The target is a DUF5615 family PIN-like protein from Truepera sp.

Target sequence: MKFLTDEHIPPALLRGLLRERPKLDIAEVRKAGLVGKPDPLILERAAAEGRILITRDVSTMPDYAYARVKAGLPMPGVFIWRRKASIGEVLASLLLITAVSQEEEWDQQVIYVPLD

Starting minibinder: MTEAEKRHRLLELIIEELGLDVDYRRMTNDDIHEYLRGHKRRMVARQAAYMAAGLTPDEATELEEAAQ

Every effect described here comes from a computed assessment of a predicted structure, and nothing is measured.

The first design makes two mutations in binder helix 2, L36I and M51I, where L36 rests against target L96 and M51 against target Y112. The pair is predicted to be severely damaging. The binder can no longer be placed reliably, so there are no new contacts to inspect. Isoleucine branches close to the backbone and may fit poorly at either site. The starting sequence remains the template, the best design so far, on which the next is built.

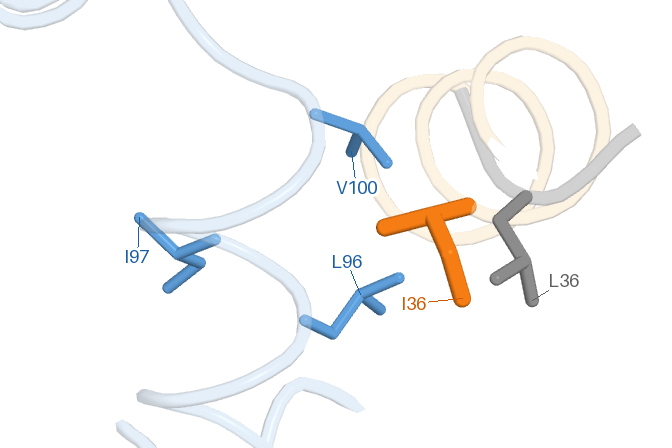
L36I overlaid on the template's pose near target L96, I97 and V100, with the old side chain gray, the new one orange and target residues blue. In every panel, a dashed line is a polar contact in that particular model; the text counts only contacts that most of the models share.

Next come R37T in helix 2 and T61E in helix 3. R37 lies against target V100, and T61 hydrogen-bonds to target R82. The combination is predicted to be tolerated, and the template stays. T37 only grazes V100, while E61 forms a salt bridge with R82, so a loss and a gain may cancel.

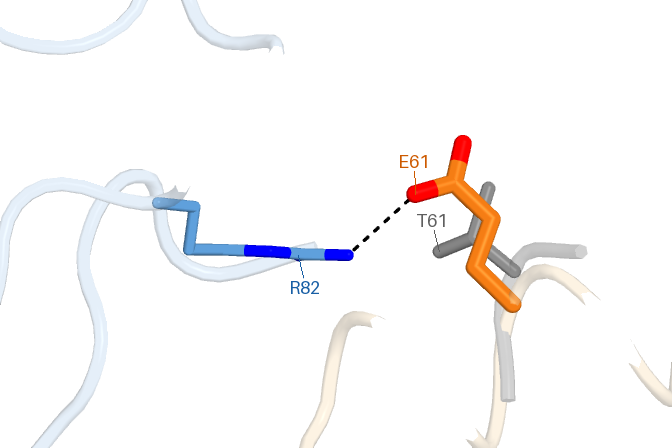
T61E beside target R82.

E17P changes a helix 1 residue that just brushes target A92, and L36N accompanies it, replacing the leucine on target L96. The predicted effect is severely damaging, with no dependable binding geometry. Proline could disrupt the helix, and asparagine would put a polar amide against a hydrophobic surface; either might be responsible.

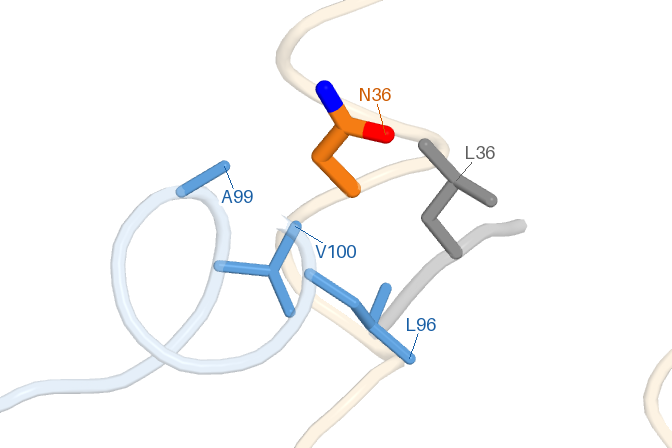
L36N overlaid on the template's pose, with target L96, A99 and V100.

Q47E alters a helix 2 glutamine that lies against target Y112 and hydrogen-bonds to its backbone. On its own, this mutation is predicted to be severely damaging, and the binder's position becomes uncertain. Glutamate has nearly the same shape but cannot donate a hydrogen bond, so it probably loses the backbone link and leaves a charge poorly paired.

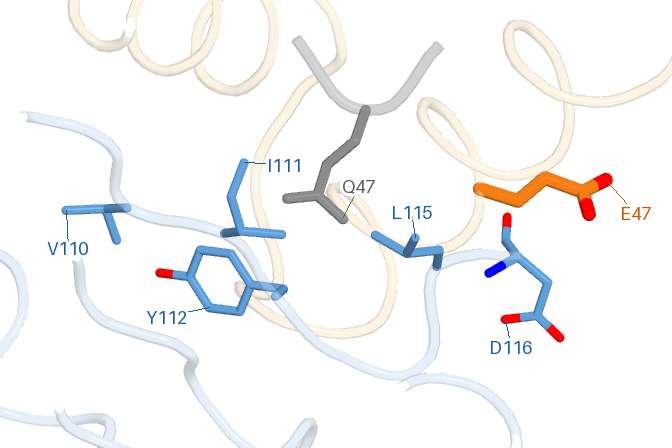
Q47E overlaid on the template's pose, near target I111, Y112 and L115.

K40M replaces a helix 2 lysine that touches target L96, V100 and W106, hydrogen-bonds to S101 and pairs with E105. This is predicted to be advantageous, and the design becomes the template. M40 nestles among target L96, I97, V100, S101 and W106, while binder R37 takes over the E105 salt bridge and bonds to the V100 backbone. The largely hydrophobic pocket seems to prefer an uncharged occupant.

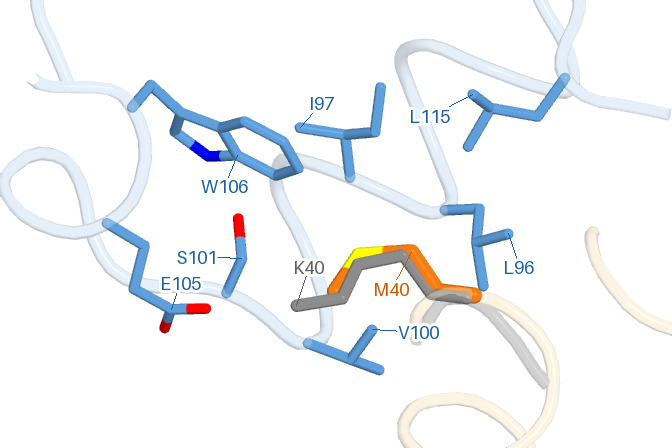
K40M among target L96, I97, V100, S101, E105 and W106.

Also in helix 2, H39Y changes a residue with no stable target contact, and M51H changes the methionine on target Y112. Together they are predicted to be advantageous, and both are carried forward. Y39 reaches target L96, and H51 shifts to target Y66, although a few contacts elsewhere loosen. Either ring could be supplying useful packing, and this design alone cannot separate them.

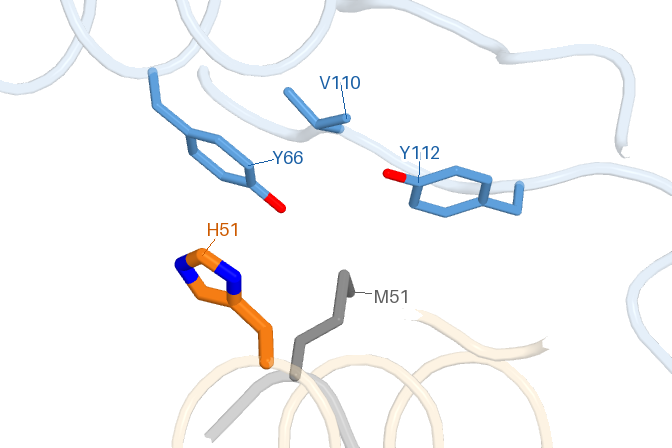
M51H with target Y66, V110 and Y112.

L36I returns at the contact with target L96, now alongside D58Y, which replaces the helix 3 aspartate paired with target R82. This design is predicted to be severely damaging. I36 touches target L96 and V100, and Y58 lies against target R83 and Y112, but the salt bridge is gone and binder L18 leaves L96. Both losses may matter, and L36I is suspect because it recurs in a poor design.

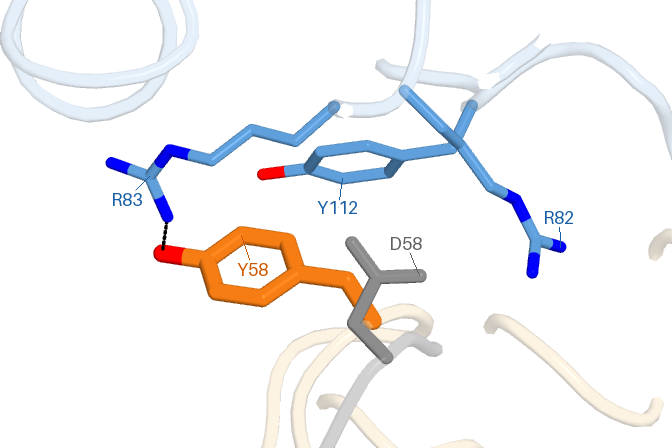
D58Y with target R82, R83 and Y112.

In helix 1, R9L changes a residue without a lasting target contact, and I14L changes one seated on target L95 and L96. The pair is predicted to be damaging. L9 still finds no partner, and L14 adds target A92, but binder L10 and L13 lose target R21 and E20, respectively. Leucine's different shape may nudge the helix out of position.

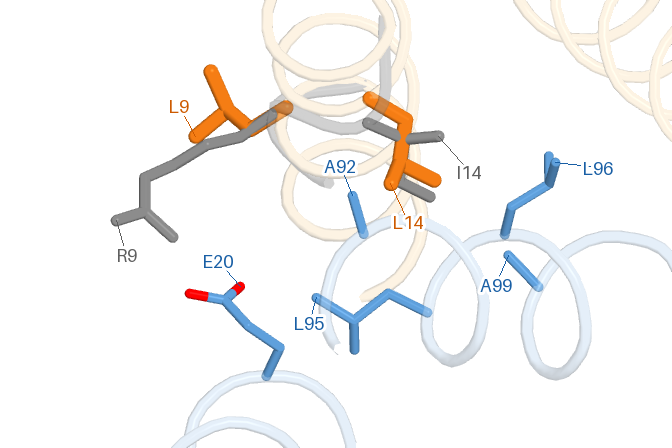
I14L and R9L with target E20, A92, L95 and L96.

Y39H restores the original histidine in place of the tyrosine on target L96. The reversal is predicted to be neutral, and the template keeps Y39. H39 lets go of the target, while binder V44 regains target L115. Since the tyrosine is dispensable, M51H probably supplies the earlier gain.

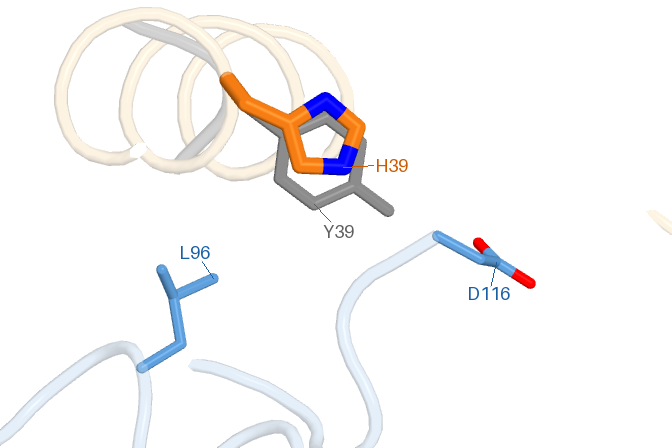
Y39H near target L96 and D116.

V44F enlarges a helix 2 residue that sits against target W106. The larger side chain is predicted to be tolerated but is not adopted. F44 keeps W106 and reaches target Q109 and I111, and binder Q47 gains a bond to the backbone of target L115. There is evidently room here, though filling it brings no computed benefit.

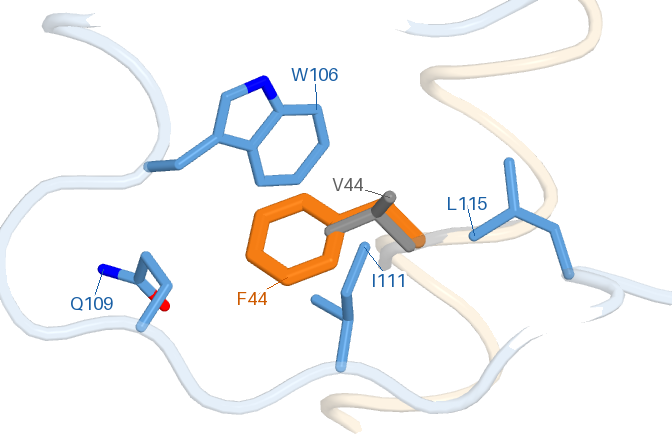
V44F with target W106, Q109, I111 and L115.

Near the start of helix 2, D31E changes a residue with no persistent partner, and H33Y changes one resting on target V100. These are predicted to be tolerated, leaving the template as it is. E31 remains free and Y33 keeps V100, which suggests that either ring serves.

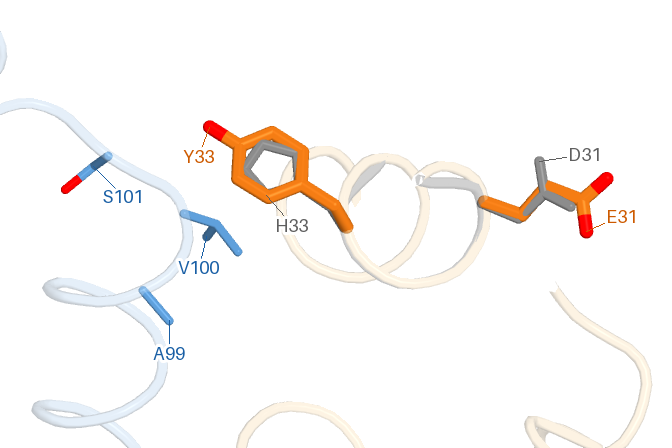
H33Y and D31E with target A99, V100 and S101.

L11I alters a helix 1 leucine that skims target A99, while M40N replaces the methionine in the pocket around target I97 and W106. The prediction is that they are severely damaging. I11 makes no stable contact, N40 retains only target L96 and L115, and the contacts of helix 1 rearrange. A short polar side chain probably underfills a pocket that lysine and methionine both reach into, although L11I may contribute.

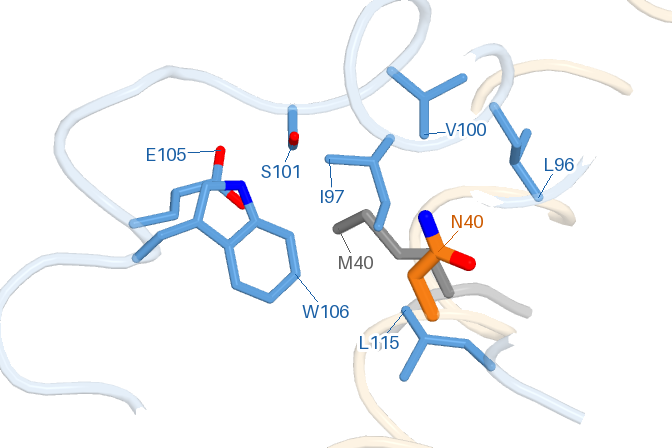
M40N among target L96, I97, V100, W106 and L115.

I14L and L36V together alter two residues that meet target L96, with I14 also touching target L95. The result is predicted to be damaging. L14 adds target A92 and V36 adds target V100, yet binder L13 loses target E20 and binder L18 loses L96. As with isoleucine, a side chain branched near the backbone at position 36 may disturb its neighbours, but I14L could also account for the result.

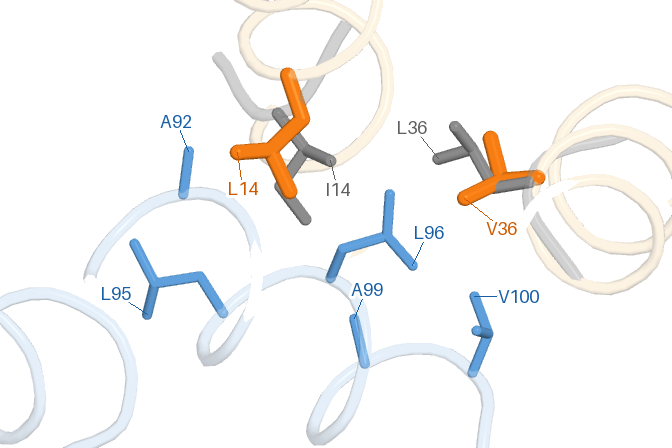
I14L and L36V with target A92, L95, L96 and V100.

Another design pairs I14L, on target L95 and L96, with R7S, which removes a helix 1 arginine bonded to the backbone of target A99. It is predicted to be damaging. S7 has no steady partner, L14 trades L95 for target A92, and binder L18 loses both A92 and L96. Every design containing I14L fares worse, which points to a preference for isoleucine, though the mutation is never tested alone.

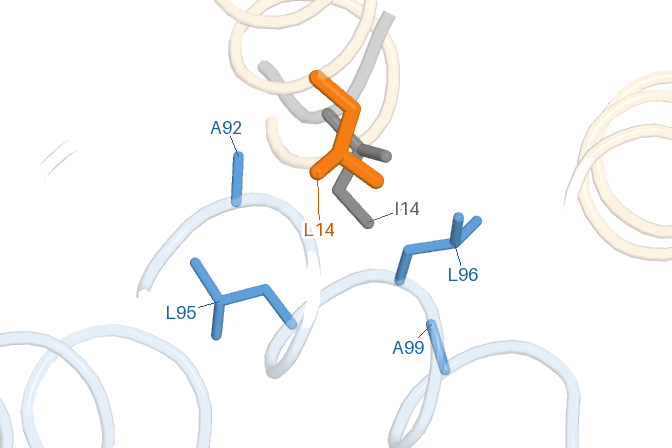
I14L with target A92, L95, L96 and A99.

H8R and E17G both fall in helix 1, where H8 has no regular target contact and E17 lightly touches target A92. They are predicted to be advantageous, and both enter the template. R8 stays unengaged and G17 still only brushes A92, so the contacts do not explain the gain.

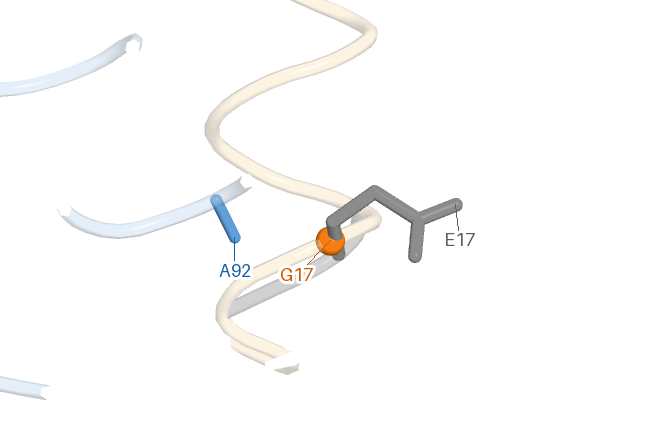
E17G beside target A92.

L18F enlarges the helix 1 leucine on target A92 and L96, and R46E reverses the charge of a helix 2 arginine bonded to the backbone of target D116. This combination is predicted to be damaging. F18 adds target S93, but E46 disengages and binder M40 loses target L115. Repulsion between E46 and the acidic D116 is plausible, as is crowding by the phenylalanine.

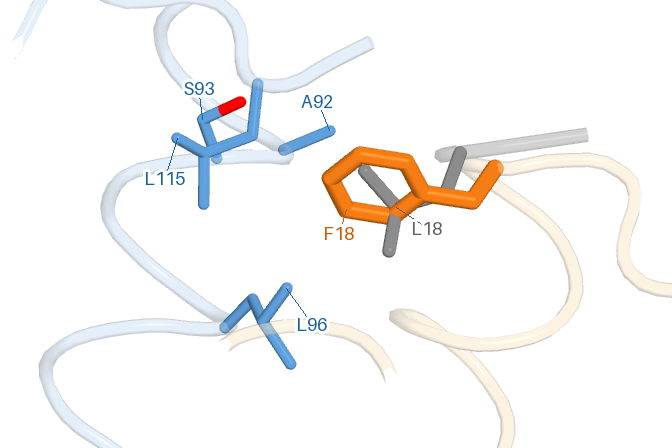
L18F with target A92, S93, L96 and L115.

H33V replaces the histidine on target V100, and R46K replaces the arginine at the backbone of target D116. The two are predicted to be tolerated, and the template is unchanged. V33 and K46 preserve those contacts, while binder Y39 bonds to the backbone of target L115 and binder M40 slips off that residue. Position 33 seems permissive, and lysine apparently stands in for arginine as a positively charged donor.

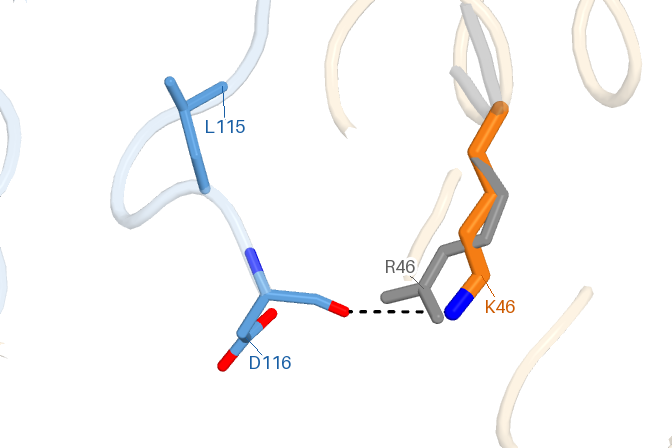
R46K with target L115 and D116.

The best design overall carries H8R, E17G, H39Y, K40M and M51H. It has a confidently modelled interface and is predicted to be far better than the start.

Final sequence: MTEAEKRRRLLELIIEGLGLDVDYRRMTNDDIHEYLRGYMRRMVARQAAYHAAGLTPDEATELEEAAQ

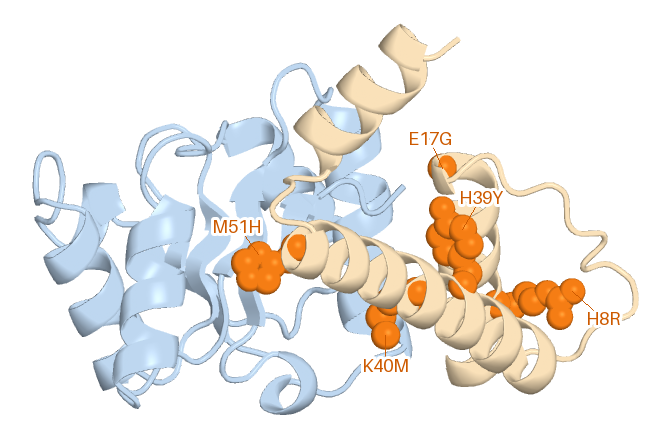
The final complex, with the target pale blue, the binder pale orange and side chains that differ from the start as orange spheres.

The predictions favor a binder that covers the target's hydrophobic surface from A92 to W106 with well-fitted nonpolar side chains. The clearest preference is for a long, uncharged methionine at binder position 40, with binder R37 pairing with target E105. Binder I14, L18 and L36 surround target L96 and appear best left alone, although that evidence comes from paired mutations.

Beyond this patch, the predictions favor glutamine at binder position 47 for the backbone of target Y112, and probably histidine at 51 for target Y66. More tentatively, they favor arginine or lysine at 46 for target D116, and aspartate at 58 for target R82. Binder R8 and G17 help as a pair for no evident reason, while positions 33, 39 and 44 accept the alternatives tried. The main thing to avoid is glutamate at 47, and probably also an acid at 46, short polar residues at 36 or 40, and altered branching at 14 or 36, even where the new side chain touches more of the target.